The difficulty with this patch on the Clostridium inhibitor of MCP methylation is that it is greasy and charged at once. Ile119, Val120, Phe121, Val126 and Ile128 offer hydrophobic strand surface, Leu87 and Ala88 add a helix face, and Pro117 and Pro118 form a stiff loop. Among them sit Lys54, Arg56, Arg82, Asp84 and Glu92, whose charges a binder must satisfy or avoid. The strands also expose backbone that a binder strand can pair with.

Target (the sequence may be one domain of the protein): MNTSFVTAFTDNIITTFIKMADIKLTSDGEAYKDNSDITSFGITSIISFAGKGKGRLLLDIETNLAMKIAKNIMGEDYDNPRDDMLLATIGELNNTITGAAITDINNSFSVSLRLSPPIVFTGKDVVIAIPKINSISRIYTTEYGNLKMNIAFEGGSFDGC

The starting minibinder had 63 residues and met this surface mainly with its strands.

Starting binder: MRELKPDEIEYIIKDKDGHYVSLIVHGDTVEAVANSDEINPIVLVQDEDEDGFKIKKVKSPNQ

The structures and the effects on binding described here are all computed: plausible estimates from a predictive model, with nothing measured at the bench.

The first mutant combined Y11I on strand 1 with D28L in a loop and T29W at the start of strand 3. It ranked worse than the starting design, which stayed the incumbent. The binder's Tyr11 had covered target residues Ile46, Arg56, Ile119, Ile130 and Pro131 and hydrogen-bonded to Ser48. Asp28 and Thr29 had only grazed the Pro117 loop. The model gave no reliable placement for the mutant, so its new contacts can't be read. Isoleucine does lack tyrosine's hydroxyl and ring, which may have contributed.

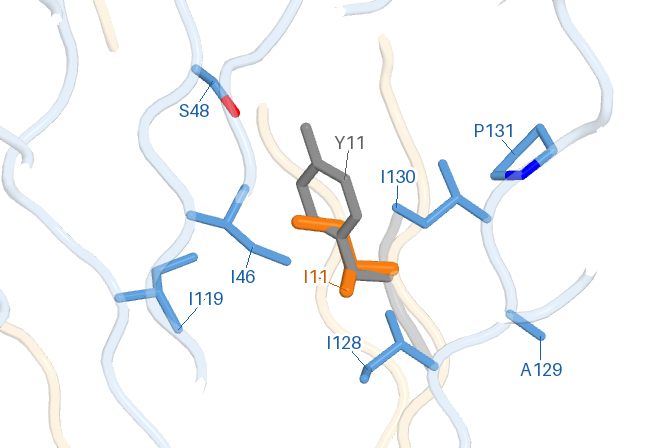
Close-up of Y11I, with the old side chain in gray, the new one in orange and target residues including Ile46, Ser48, Ile119 and Pro131 in blue. Here and below, any dashes link polar atoms that lie close in one sampled model; the discussion ignores those that don't recur across predictions.

Next came N62S, alone, in the loop near the binder's C-terminus. It ranked about the same, and the incumbent stayed. Asn62 had no steady partner on the target; Ser62 was modelled hydrogen-bonding to Glu92. The contacts don't say why that extra bond brought no predicted gain.

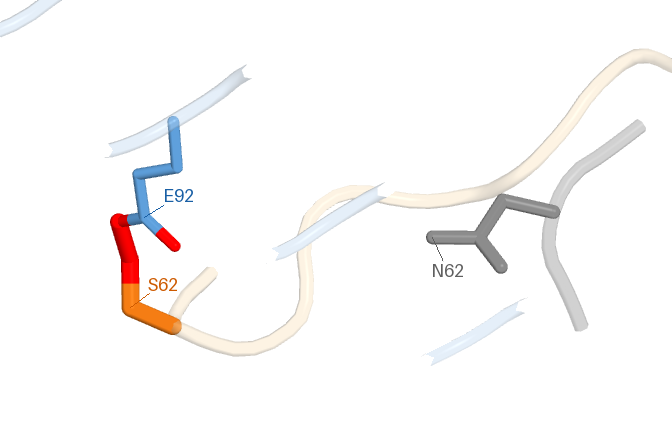
Close-up of N62S beside target Glu92, with the old binder laid onto the new pose.

I13G, also alone, changed the middle of strand 1. It was computed to be strongly unfavorable, so the incumbent was kept. Ile13 had rested against the target's Phe121. Glycine has no side chain to cover that ring, a likely reason for the loss, though the mutant's own pose was not dependable.

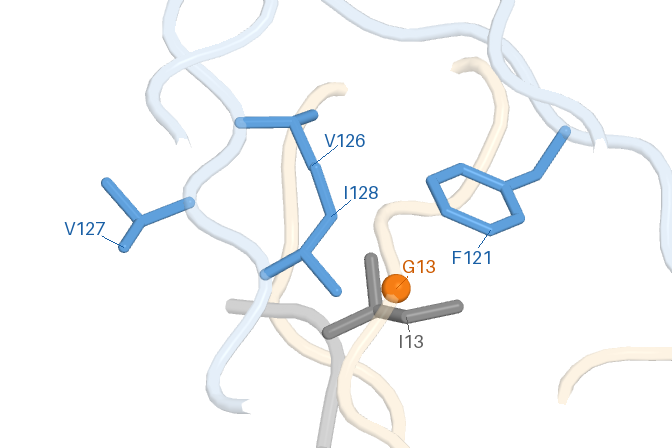
Close-up of I13G, the mutant laid onto the earlier design's pose, with target Phe121, Val126, Val127 and Ile128.

V43P, a single mutation on strand 4, left the predicted affinity essentially unchanged and was not carried forward. Val43 had made slight contact with Val120; Pro43 made equally slight contact with Pro118 and Ile119, while the binder's Val30 lost its packing against Pro117. The side chain at 43 probably carried little of the interface either way.

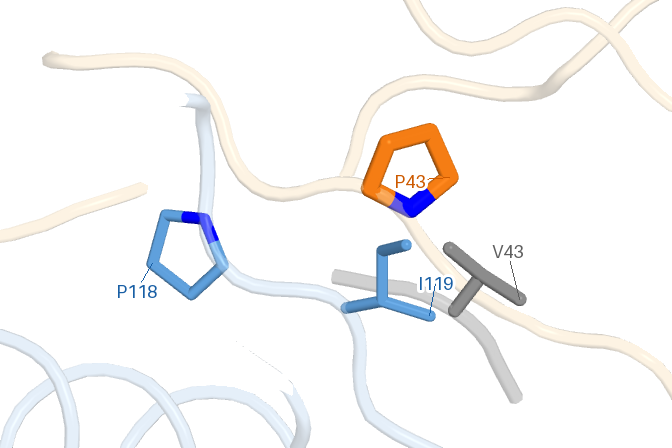
Close-up of V43P near target Pro118 and Ile119, with the old binder laid onto the new pose.

Another mutant joined I13K on strand 1, I42H on strand 4 and F53E on strand 5. It ranked far worse, and the incumbent held. Ile13 had covered Phe121, Ile42 had lain against Arg82 and Leu87, and Phe53 had covered Gly91, Glu92 and Pro118. All three mutations put polar or charged groups where hydrophobic ones had been, and Glu53 would have faced the like-charged Glu92. That may explain the drop, but the pose was unreliable and the three can't be separated.

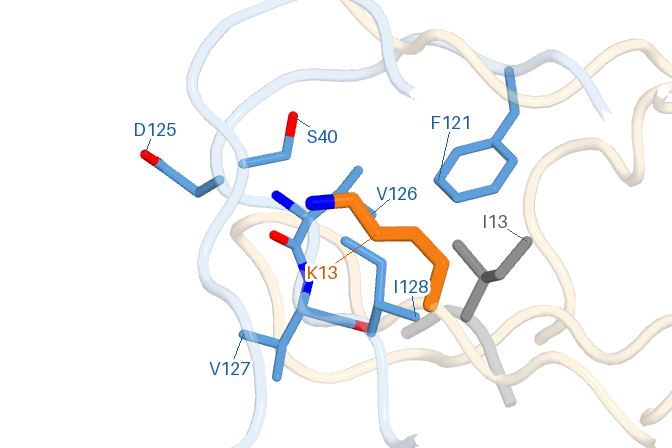
Close-up of I13K, the mutant laid onto the earlier design's pose, with target residues including Phe121, Asp125, Val126 and Ile128.

N40H, a lone mutation on strand 4, was expected to enhance affinity by a large margin, and it became the new incumbent. Asn40 had just brushed Arg82 and Thr122. The side chain of His40 hydrogen-bonded to the backbone of Arg82 and to Asp84, and it also lay against Arg82 and Leu87. A plausible reason is that histidine's ring can pack and hydrogen-bond together. The whole pose shifted too: Ile13 gained Val126, Ile42 gained Ala88 and Leu44 gained Gly91, while Tyr11 lost Ile119 and Leu44 lost its backbone pairing with Val120.

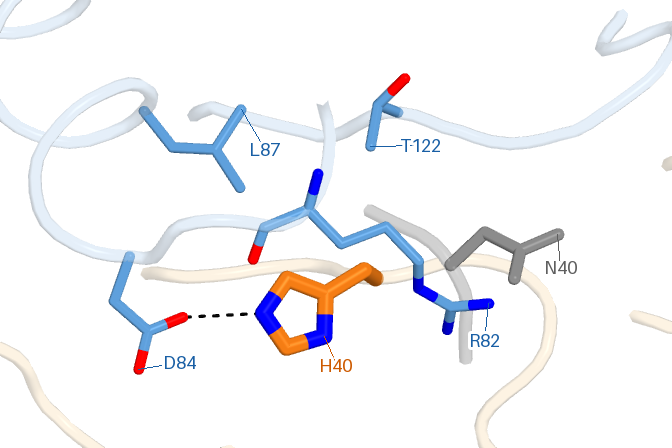
Close-up of N40H with target Arg82, Asp84, Leu87 and Thr122, the old binder laid onto the new pose.

Position 11 came up again as Y11R, this time alone and on the His40 background. The mutant ranked far worse, so the incumbent stayed. Tyr11 still covered the target's Ile46, Arg56 and Pro131 and held its hydrogen bond to Ser48. Arginine gives up the aromatic ring and brings a positive charge near Arg56, which probably hurt. Its actual contacts could not be modelled with confidence.

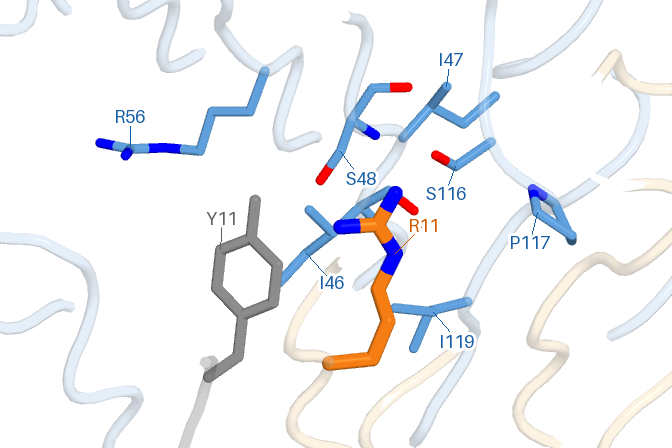
Close-up of Y11R, the mutant laid onto the earlier design's pose, with target residues including Ile46, Ser48, Arg56 and Ile119.

The following mutant carried T29V and V33T on strand 3 together with P41V on strand 4. Its modelled interface improved, and it became the incumbent. Val29 grazed Pro117 just as Thr29 had, and residue 33 had no steady target contact before or after. Pro41 had lightly touched Val120 and Phe121, whereas Val41 packed against Phe121; Ile13 lost Ile128. The new hydrophobic contact at 41 is the visible candidate for the gain, but the mutations were never tested apart.

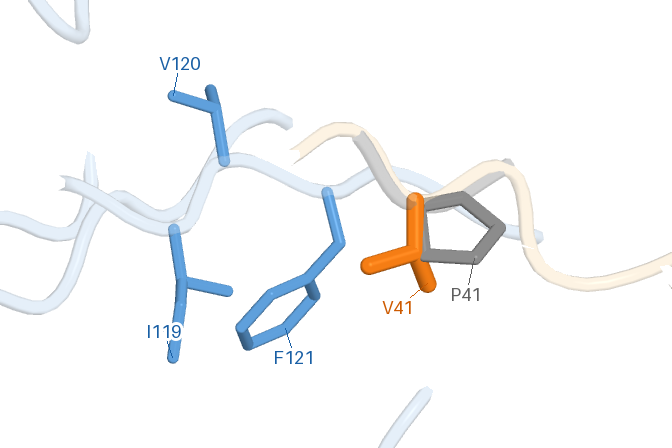
Close-up of P41V with target Ile119, Val120 and Phe121.

I9K on strand 1, V30A on strand 3 and I55V on strand 5 were then combined. The mutant was predicted to bind much more weakly and was dropped. Ile9 had lain along the target's Lys54; Lys9 turned up against Pro131 instead, in a salt bridge with Glu154. Ala30 kept Ile119 but lost Pro117, and Val55 made weaker contact with Asp84 and Ala88. The backbone hydrogen bonds from Pro6 and Glu8 to Lys54 vanished, as did Tyr11's bond to Ser48. Like charges at Lys9 and Lys54 may have loosened that edge, though the shorter side chains could have contributed.

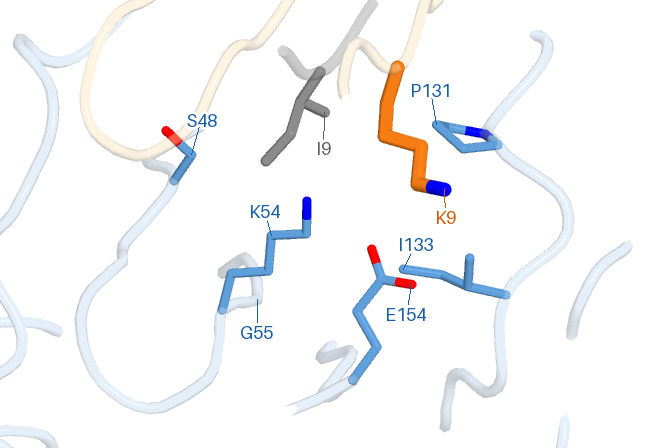
Close-up of I9K with target residues including Lys54, Pro131 and Glu154.

E8R in the loop before strand 1, K14Y on that strand and L44F on strand 4 made up another mutant, which ranked worse than the incumbent. Arg8 kept the backbone hydrogen bond to Lys54, and Tyr14 kept the backbone pairing with Val127 while adding side-chain contact there. Phe44 retained Leu44's contacts with Ala88, Gly91 and Pro118 and reached Glu92, but neighbouring Phe53 lost Asn95 and Pro118. The bulkier ring at 44 perhaps crowded Phe53.

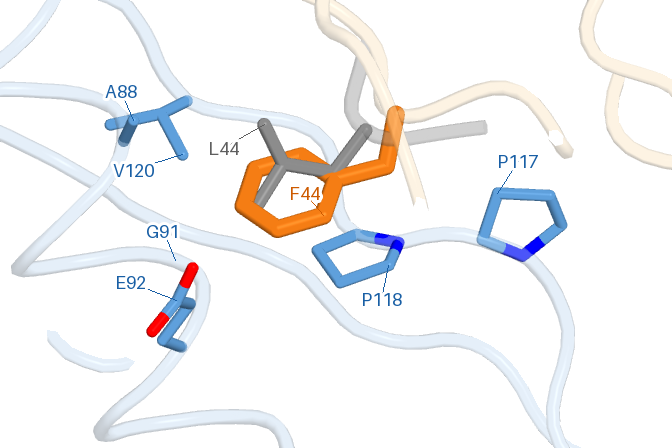
Close-up of L44F with target residues including Ala88, Gly91, Glu92 and Pro118.

With K14P on strand 1, L23I on strand 2 and I55T on strand 5, the modelled interface deteriorated badly, and the incumbent remained. Pro14 still paired with Val127 and packed there, and Ile23 still covered Ile119 as Leu23 had. Ile55 had covered Asp84 and Ala88, but Thr55 only skimmed Ala88. Threonine's smaller hydrophobic surface might account for part of the loss; the contacts don't account for its size.

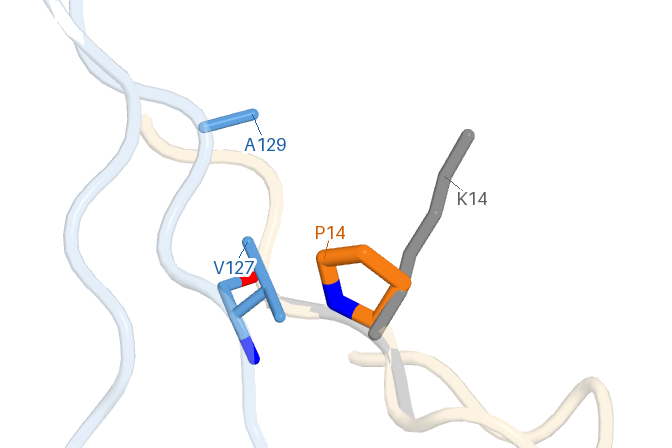
Close-up of K14P with target Val127 and Ala129.

K14H, D37Y in a loop and I42M on strand 4 were computed to be unfavorable together, so nothing changed in the incumbent. His14 kept the pairing with Val127 and added contact to it, and Tyr37 kept Asp37's backbone hydrogen bond to Arg82. Ile42 had covered Leu87, Ala88 and Val120; Met42 swapped Val120 for Asp84, and Ile55 lost both Asp84 and Ala88. Methionine's longer chain may have displaced Ile55.

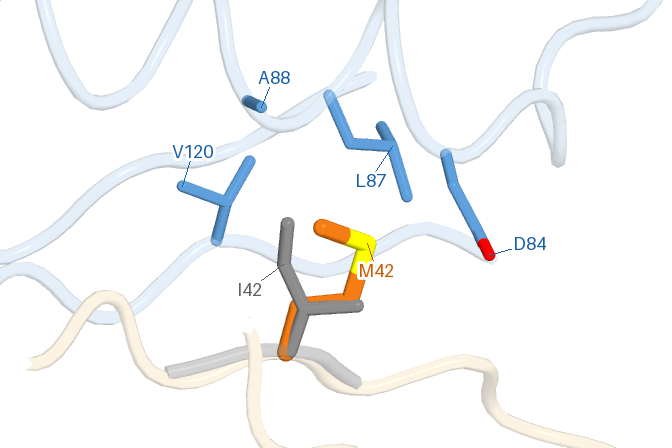
Close-up of I42M with target Asp84, Leu87, Ala88 and Val120.

I13K returned alongside I12F on the same strand and F53Y on strand 5. The mutant ranked far worse and was rejected. Phe12 kept its backbone pairing with Ala129, and Lys13 still lay against Phe121, Val126 and Ile128. Tyr53 gained Ala88 but lost Asn95 and Pro118, and the backbone hydrogen bonds from Glu8 to Lys54 and Gly27 to Ser116 disappeared. Lysine's charge in a hydrophobic pocket is a reasonable suspect, but not an isolated one.

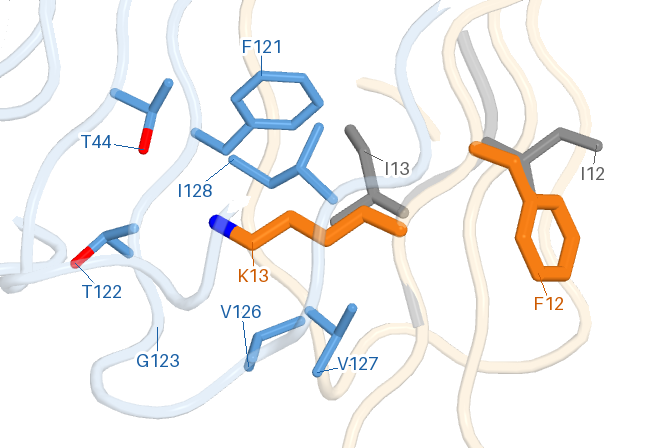
Close-up of I13K and I12F with target residues including Phe121, Val126, Val127 and Ile128.

E8I, D15E on strand 1 and D28L were tried as a set. They were expected to reduce affinity greatly, and the incumbent was retained. Glu8 had used its backbone to bond Lys54, Asp15 had lightly touched Lys124, Asp125 and Val126, and Asp28 had skimmed Leu115 and Pro117. With no dependable pose for the mutant, the contacts offer no explanation.

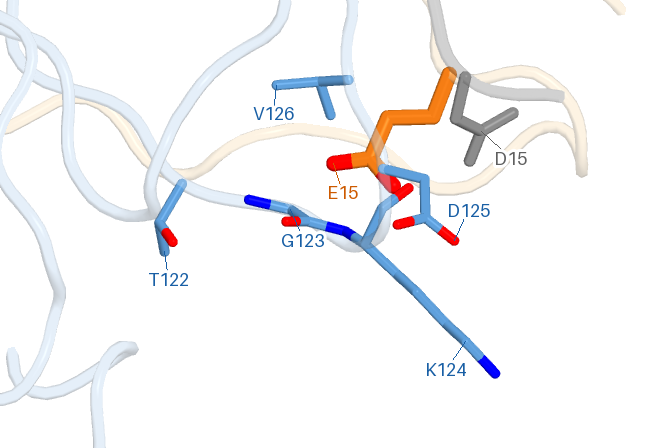
Close-up of D15E, the mutant laid onto the earlier design's pose, with target residues including Lys124, Asp125 and Val126.

E8F, D28E and I42F gave another mutant that ranked far below the incumbent. Phe8 kept the backbone bond to Lys54, and Glu28 grazed Ser116 and Pro117. Phe42 touched Asp84 and Leu87 but gave up Ala88 and Val120. Elsewhere, Val25 lost the target's Ser48 and Val30 lost Pro117 and Ile119, although Val29 picked up Ile119. Phenylalanine may simply be too bulky for the spot Ile42 filled.

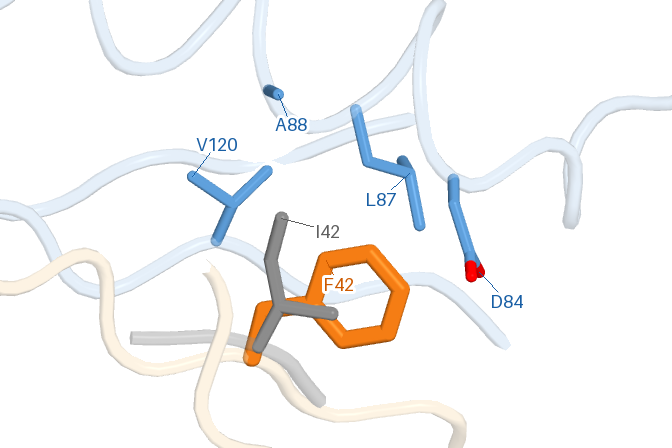
Close-up of I42F with target Asp84, Leu87, Ala88 and Val120.

The last mutant paired L23V on strand 2 with H40Q and L44P on strand 4. It ranked worse, leaving the incumbent in place. Val23 still covered Ile119. Gln40 kept histidine's hydrogen bonds and packing and added a bond to the Arg82 side chain, so its contacts show no deficit. Pro44 lost Gly91 and the backbone pairing with Pro118, and Phe53 lost Asn95 and Pro118. Proline lacks a backbone N–H, which may have weakened strand 4, but the three mutations remain entangled.

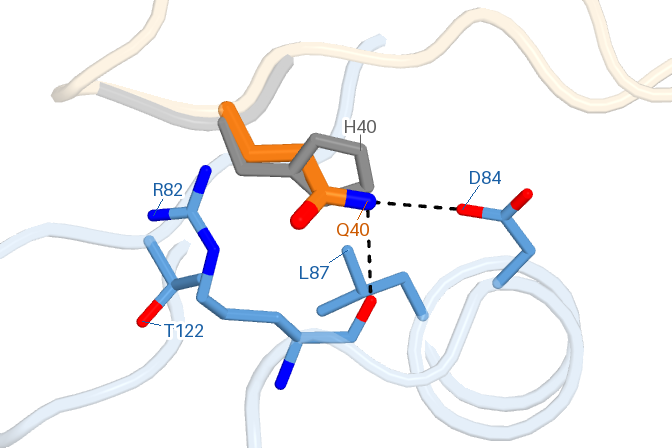
Close-up of H40Q with target Arg82, Asp84, Leu87 and Thr122.

The overall best was therefore the incumbent carrying N40H, T29V, V33T and P41V, predicted to be far better than the starting design.

Best design: MRELKPDEIEYIIKDKDGHYVSLIVHGDVVEATANSDEIHVIVLVQDEDEDGFKIKKVKSPNQ

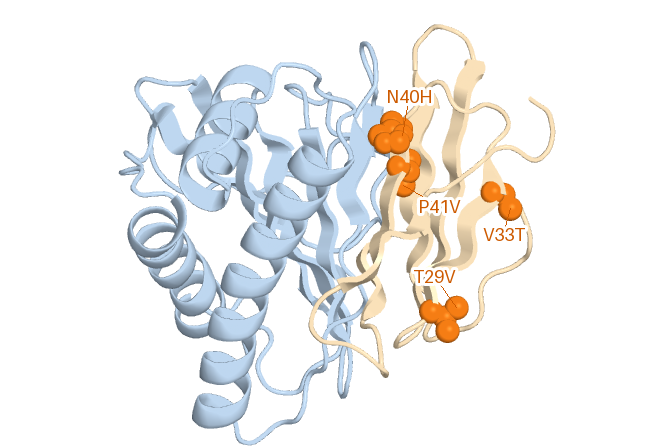
The whole final complex, target in pale blue and binder in pale orange, with the side chains that differ from the start shown as orange spheres.

As for what this target wants, the predictions favored a hydrophobic residue at 13 against Phe121: glycine failed there alone, and lysine failed in two combinations. They favored tyrosine at 11, where its ring covered the target's Ile46 and Arg56 and its hydrogen bond reached Ser48; arginine failed alone and isoleucine in company. Histidine at 40 was the clearest gain, serving Arg82, Asp84 and Leu87, while glutamine's value there stayed unresolved. Valine at 41, against Phe121, was promising but came with two other mutations.

Ile42, Leu44, Phe53 and Ile55 formed the hydrophobic face toward Leu87, Ala88, Gly91 and Pro118. Every replacement there sat in a losing combination, so keeping them is the cautious choice, not a proven rule. The same goes for Ile9 and Val30. Positions 43 and 62 tolerated the single changes tried in the starting design. What the predictions advised against was stripping the side chain at 13 or placing arginine at 11; adding positive charge beside Lys54 looked risky too, though less certainly.